The target was a DUF4286 domain-containing protein from Ignavibacteria.

Target sequence: MVIYSVSVIIKREFEEEWFDWMLHIHIQNVLKTGFFSGYKIYKTIIPSTEGDNKTYVIQYECKSIDDYLAYKENFAASMQREHAKKFAGKIATARIVMEEVE

Starting binder sequence: SEKRFRVLAIEPTTIFPDITDAALVRLIAAALGPNIVILSAEVEQVSEDEKRLTVRLRRRDSTPEQTFVIFVTIDNSQ

Predicted complex (target, then binder):
Amino acid sequence: MVIYSVSVIIKREFEEEWFDWMLHIHIQNVLKTGFFSGYKIYKTIIPSTEGDNKTYVIQYECKSIDDYLAYKENFAASMQREHAKKFAGKIATARIVMEEVE
Amino acid sequence: SEKRFRVLAIEPTTIFPDITDAALVRLIAAALGPNIVILSAEVEQVSEDEKRLTVRLRRRDSTPEQTFVIFVTIDNSQ
């Protein structure tokens, strides 16, 4: 199993708008690409030293690295642009790809 | 059975211009998951548009304790 993990810092005054858009629009668009079997979203509980900014993590599940690479090749740039354009100047993001081991 | 993960890639990072070094470290560590503990972090301004992060981490539940280091370059020139 491969996890596509996206962390997001969102400025507090935009948190509610961002969260609603993420749940109802953006995540659904990512899932509609057909390369991810599901997702989980988390809000970090650790107090922020960045004033009132909030940190979230979205973890998409992917069956294989080949599926992730196909998503990256065909959709990732447009999905990342959608997110960055809508919340320009209001978010910071990092993206990490991980493979399950054992 | 316990699930463990290996990092395959760290993809490009989008940041806002006034993000602090502490927030950058937390952003990267958060993406690694809830079982990751930050041991130390160093952030270097390499140039006007480039930062380099060295983050020392461990897994919260490792036995024996295993630490690892990640290196991340953030380019804000775009």

All structures and binding outcomes described here were computed rather than measured.

The first mutant carried R26F in the binder's first helix, where Arg26 only grazed target Thr49. All told, the variant was predicted to bind about as well as the starting design, which remained the incumbent. Phe26 lay against target Thr44 and Thr55, but this added packing apparently brought little net benefit.

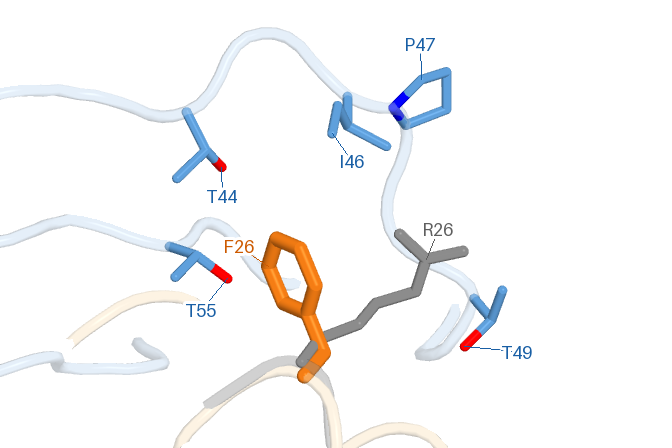
R26F with target Thr44, Thr49 and Thr55, showing the old side chain in gray, the new one in orange and target residues in blue. Throughout, dashed lines are the polar contacts of just the one model drawn; some don't hold up in repeat predictions, and the text doesn't count them.

A30I enlarged a helix alanine that lightly touched target Ser7, Thr44, Thr55 and Val57. The predicted affinity trailed that of the incumbent. Ile30 pressed against target Ser7, Thr55 and Val57, while binder Arg6 lost contact with target Val101. A bulky, β-branched residue may have hindered the seating of the helix.

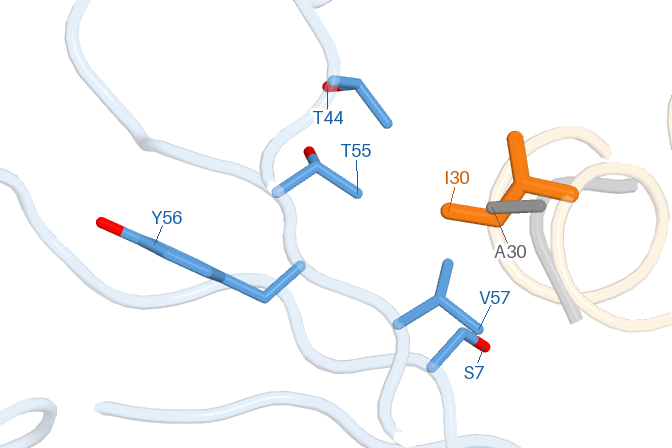
A30I with target Ser7, Thr44, Thr55 and Val57.

F5G removed a ring from the binder's first strand that rested on target Met1, Ile3, Met98, Glu99 and Glu100. Given this substitution, binding was expected to diminish. Gly5 merely brushed target Glu99, the backbone hydrogen bond from binder Arg4 to target Val101 disappeared, and binder Ile10 left target Ile96. Lost packing and glycine's flexibility probably loosened the strand.

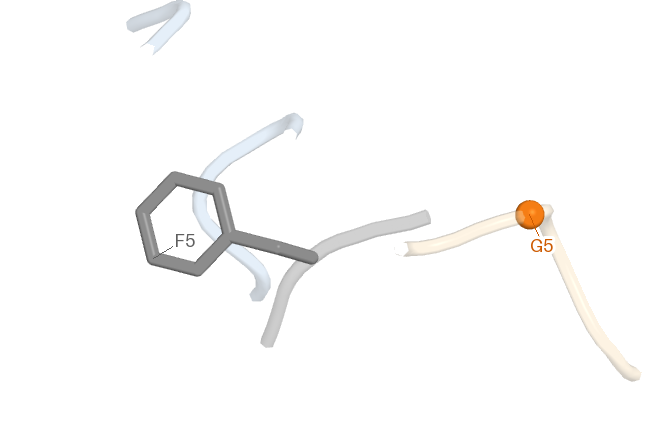
F5G, with the old binder laid onto the new pose and no target residue close enough to draw.

A31S added a hydroxyl to a helix alanine that touched target Ile96 and hydrogen-bonded through its backbone to target Ser5. The variant was predicted to bind more weakly. Ser31 kept both interactions, so the contacts did not explain the decline.

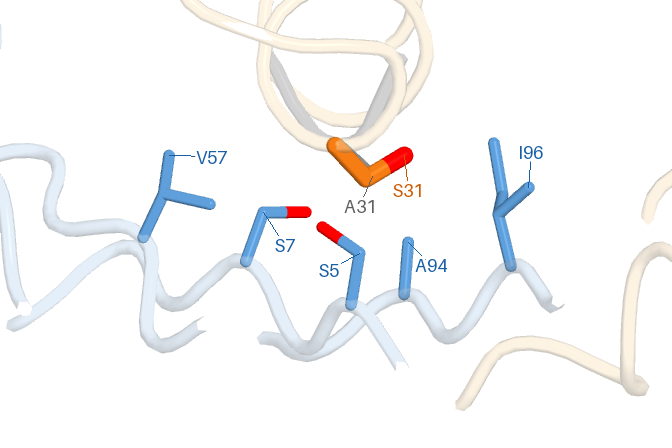
A31S with target Ser5, Ser7 and Ile96.

R4E reversed the charge of a binder loop residue whose backbone paired with that of target Val101. The computed affinity roughly equalled the incumbent's, and the substitution was not kept. Glu4 preserved the pairing, binder Lys3 gained a salt bridge to target Glu100, and binder Arg6 lost its packing against target Val101. The position was probably tolerant because it bound through its main chain.

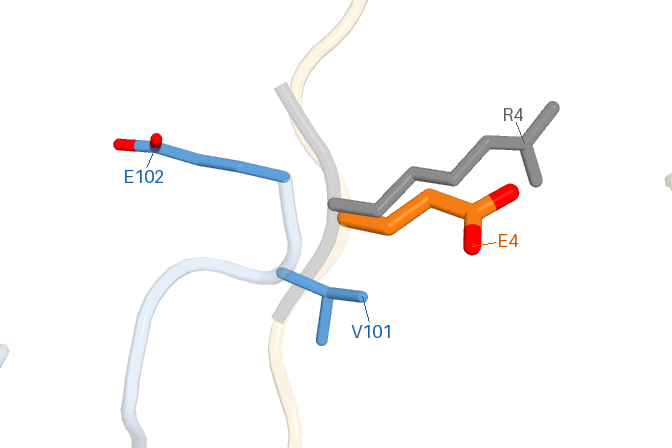
R4E with target Val101 and Glu102.

A30T placed threonine where the binder's alanine skimmed target Ser7, Thr44, Thr55 and Val57. With this substitution, the model expected weaker binding. Thr30 settled against target Thr55. Threonine and isoleucine are both larger than alanine and β-branched, which suggested that crowding or lower helix propensity mattered more than polarity.

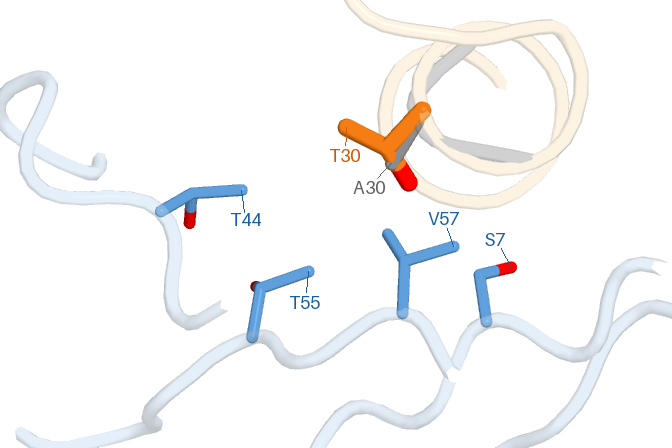
A30T with target Ser7, Thr44, Thr55 and Val57.

L8P replaced a first-strand leucine that contacted target Ile65, Val97, Met98 and Glu99 and shared backbone hydrogen bonding with Val97. Overall, the variant was predicted to bind far more weakly. The complex could not be modelled reliably, leaving the new contacts unknown. Proline lacks an amide hydrogen and restricts the backbone, so it plausibly disrupted strand pairing with the target.

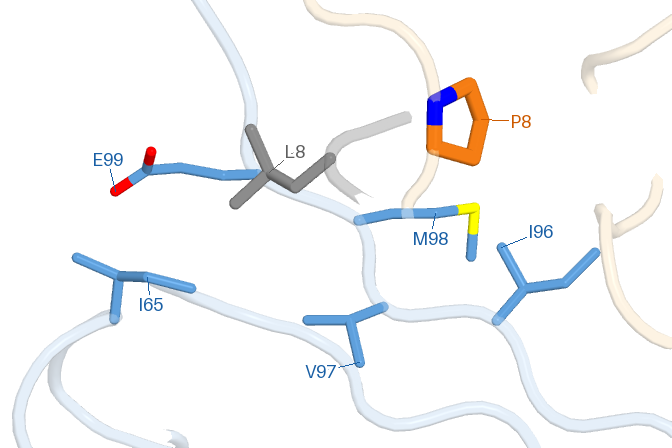
L8P with target Ile65, Val97, Met98 and Glu99.

R26E put an acid in place of the helix arginine that brushed target Thr49. The modelled affinity was about level with that of the incumbent, which stayed in place. Glu26 touched target Ile9 and Ser48 and hydrogen-bonded to target Ser48, Thr49 and Thr55. These bonds may only have repaid the cost of displacing water, since arginine, phenylalanine and glutamate all served similarly here.

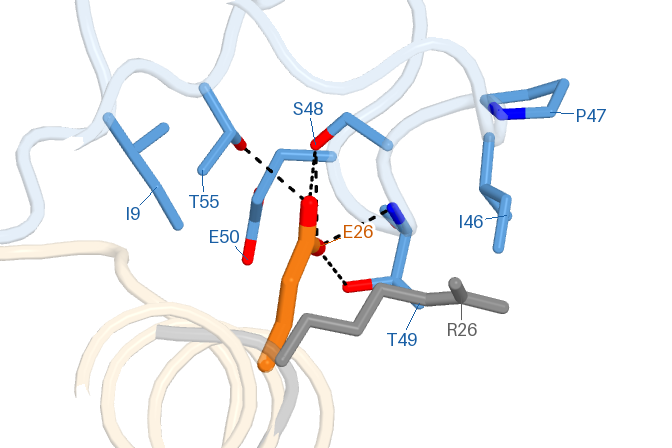
R26E with target Ile9, Ser48, Thr49 and Thr55.

A31L enlarged the helix alanine that lay against target Ile96 with its backbone bonded to target Ser5. Given leucine here, binding was expected to weaken. Leu31 spread across target Ser5 to Ser7 and Ala94 to Ile96, but the hydrogen bond was gone, as was packing between binder Ala9 and target Val97. Together with the serine result, this suggested a close approach best suited to a small nonpolar residue.

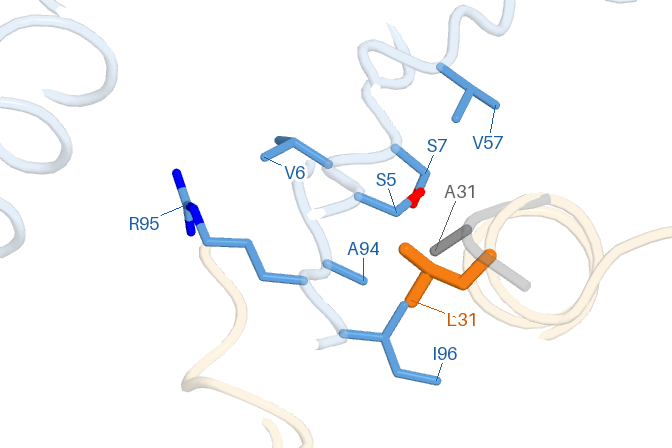
A31L with target Ser5, Val6, Ser7, Ala94, Arg95 and Ile96.

I19L altered a binder loop residue in marginal contact with target Ile9 and Ala92. All told, the variant was predicted to bind more strongly, and it became the incumbent. Leu19 packed against target Ala92, and binder Phe16 gained contact with target Lys90. Moving the branch point away from the backbone probably let the loop fit this nonpolar patch better.

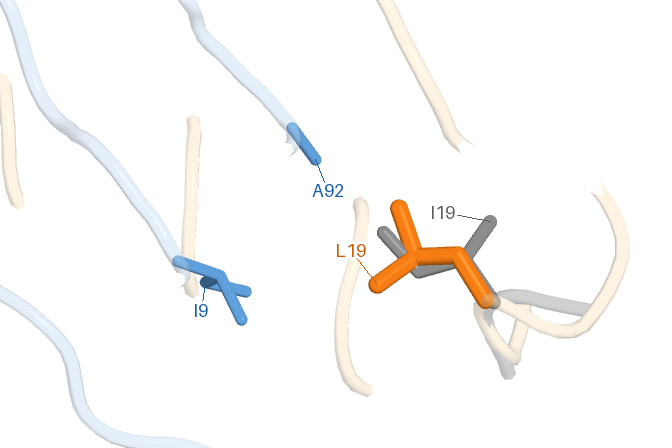
I19L with target Ile9 and Ala92.

On that background, I28L changed a helix isoleucine that scarcely reached target Ala94 and Ile96. The predicted affinity far exceeded the incumbent's, and this substitution was also carried forward. Leu28 rested on target Ile96, binder Lys3 met target Met1, and binder Asp75 hydrogen-bonded to the backbone of target Gly89. Binder Val7 and Leu8 lost contact with target Ile96 and Met98, respectively. Leucine's shape and greater helix propensity may have seated the helix better against the target's strands.

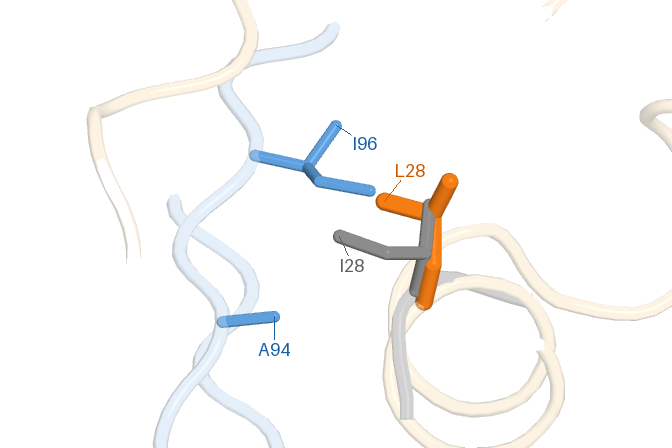
I28L with target Ala94 and Ile96.

R6P replaced a first-strand arginine that touched target Val101 and held target Glu99 by both a salt bridge and backbone hydrogen bonding. The model expected binding to be greatly diminished relative to the new incumbent. Pro6 retained the packing and a backbone bond but lost the salt bridge, while binder Arg4 and Phe5 let go of target Val101 and Met1, respectively. Both the missing charge and a distorted strand could have contributed.

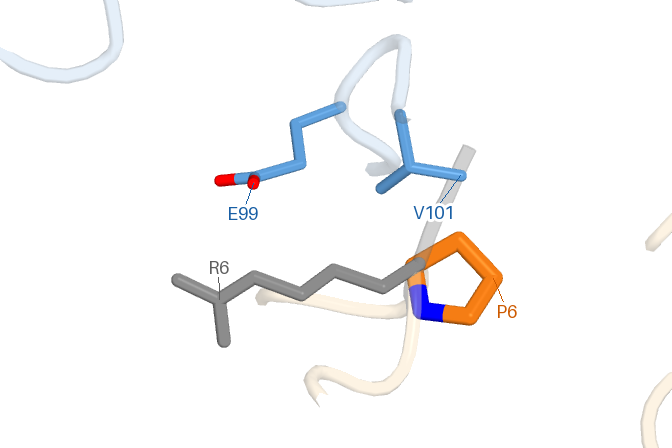
R6P with target Glu99 and Val101.

T14W introduced a large ring into the binder's second strand, where Thr14 paired with the backbone of target Thr93. The variant was predicted to bind much more weakly. Trp14 maintained the pairing but added no packing of its own. Elsewhere, binder Leu28 lost target Ile96, while binder Val7 and Leu8 regained their earlier contacts. The bulk may have undone the fit that accompanied I28L.

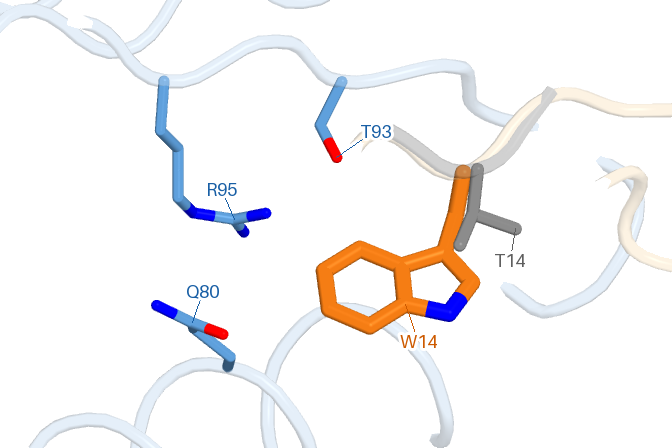
T14W with target Gln80, Thr93 and Arg95.

F16L shrank a binder loop residue nestled among target Ile9, Lys11 and Gly89 to Ala92. The computed affinity fell below that of the incumbent. Leu16 reached only target Gly89 and Ile91, and a salt bridge between binder Asp18 and target Lys11 was lost. The broad aromatic ring seemed necessary to span this site.

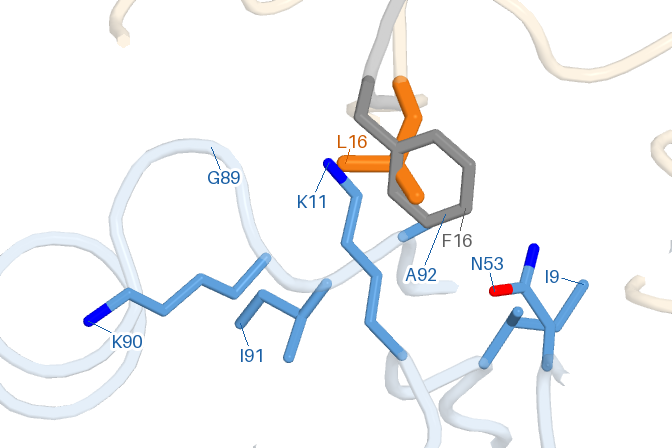
F16L with target Ile9, Lys11, Gly89, Lys90, Ile91 and Ala92.

E11W replaced a binder loop glutamate that hydrogen-bonded to target Tyr68, formed a salt bridge with target Lys72, and met target Arg95 through packing and backbone pairing. Given tryptophan here, binding was expected to drop sharply. Trp11 kept the interactions with target Arg95 and reached target Val97, but the links to Tyr68 and Lys72 vanished. New packing apparently could not replace a carboxylate matched to these polar partners.

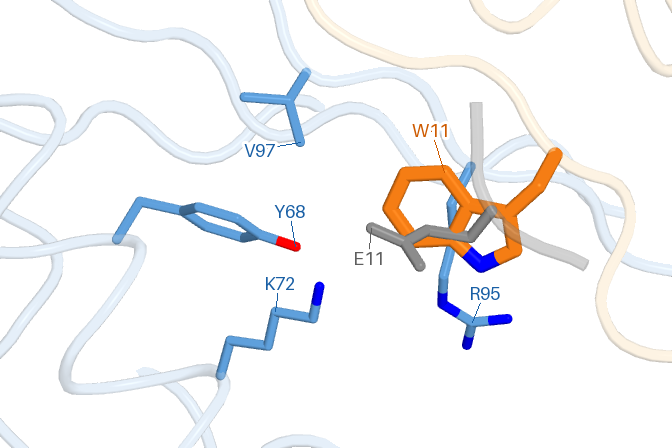
E11W with target Tyr68, Lys72, Arg95 and Val97.

A23S added a hydroxyl to a helix alanine that rested against target Glu50. On balance, the variant was predicted to bind about as well as the incumbent and was not retained. Ser23 exchanged the packing for a hydrogen bond to the same glutamate, probably an even trade given competition from water.

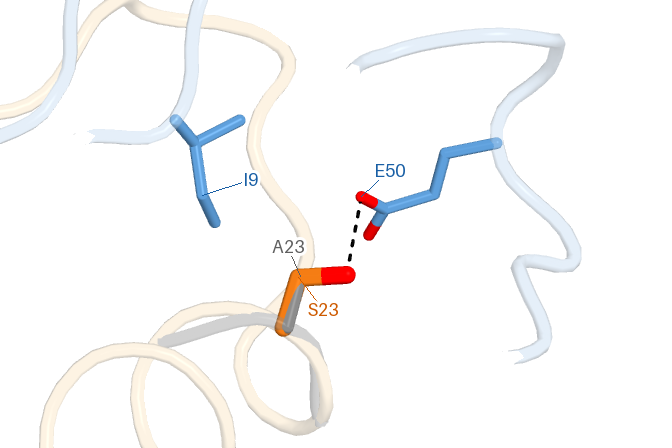
A23S with target Ile9 and Glu50.

The best design overall combined I19L and I28L. Its interface was modelled with confidence, and it was predicted to bind far better than the starting design.

Final binder sequence: SEKRFRVLAIEPTTIFPDLTDAALVRLLAAALGPNIVILSAEVEQVSEDEKRLTVRLRRRDSTPEQTFVIFVTIDNSQ

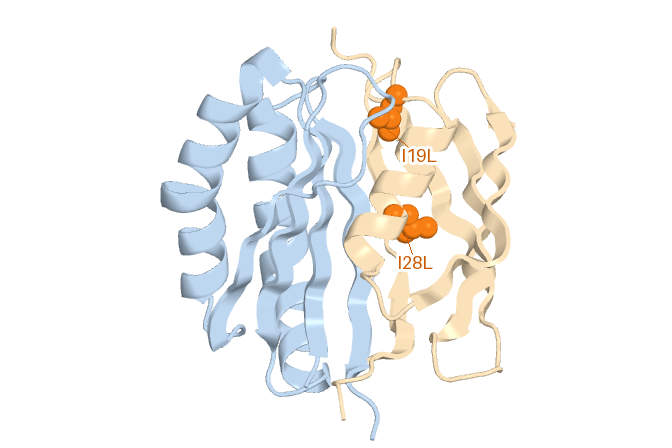
The final complex, with the target in pale blue, the binder in pale orange and the side chains that differ from the start as orange spheres.

The predictions favored a binder whose backbone paired with the target from Thr93 to Val101, through binder positions 4, 6, 8, 9, 11 and 14. In and around that segment, they favored phenylalanine at 5 and 16 for broad packing, leucine at 8, arginine at 6 facing target Glu99, and glutamate at 11 facing target Tyr68 and Lys72. Leucine was preferred to isoleucine at binder position 19, near target Ile9 and Ala92, and especially at 28, against target Ile96. Alanine fared best at binder helix positions 30 and 31. Binder Leu27 also packed extensively but was never varied, while positions 4, 23 and 26 tolerated the substitutions tried.

The predictions disfavored proline or glycine in the binder's first strand, tryptophan at 11 or 14, a smaller side chain at 16, and larger ones at 30 or 31. Added contacts alone were a poor guide, and the predicted gains came from subtly reshaping nonpolar side chains that had only just reached the target.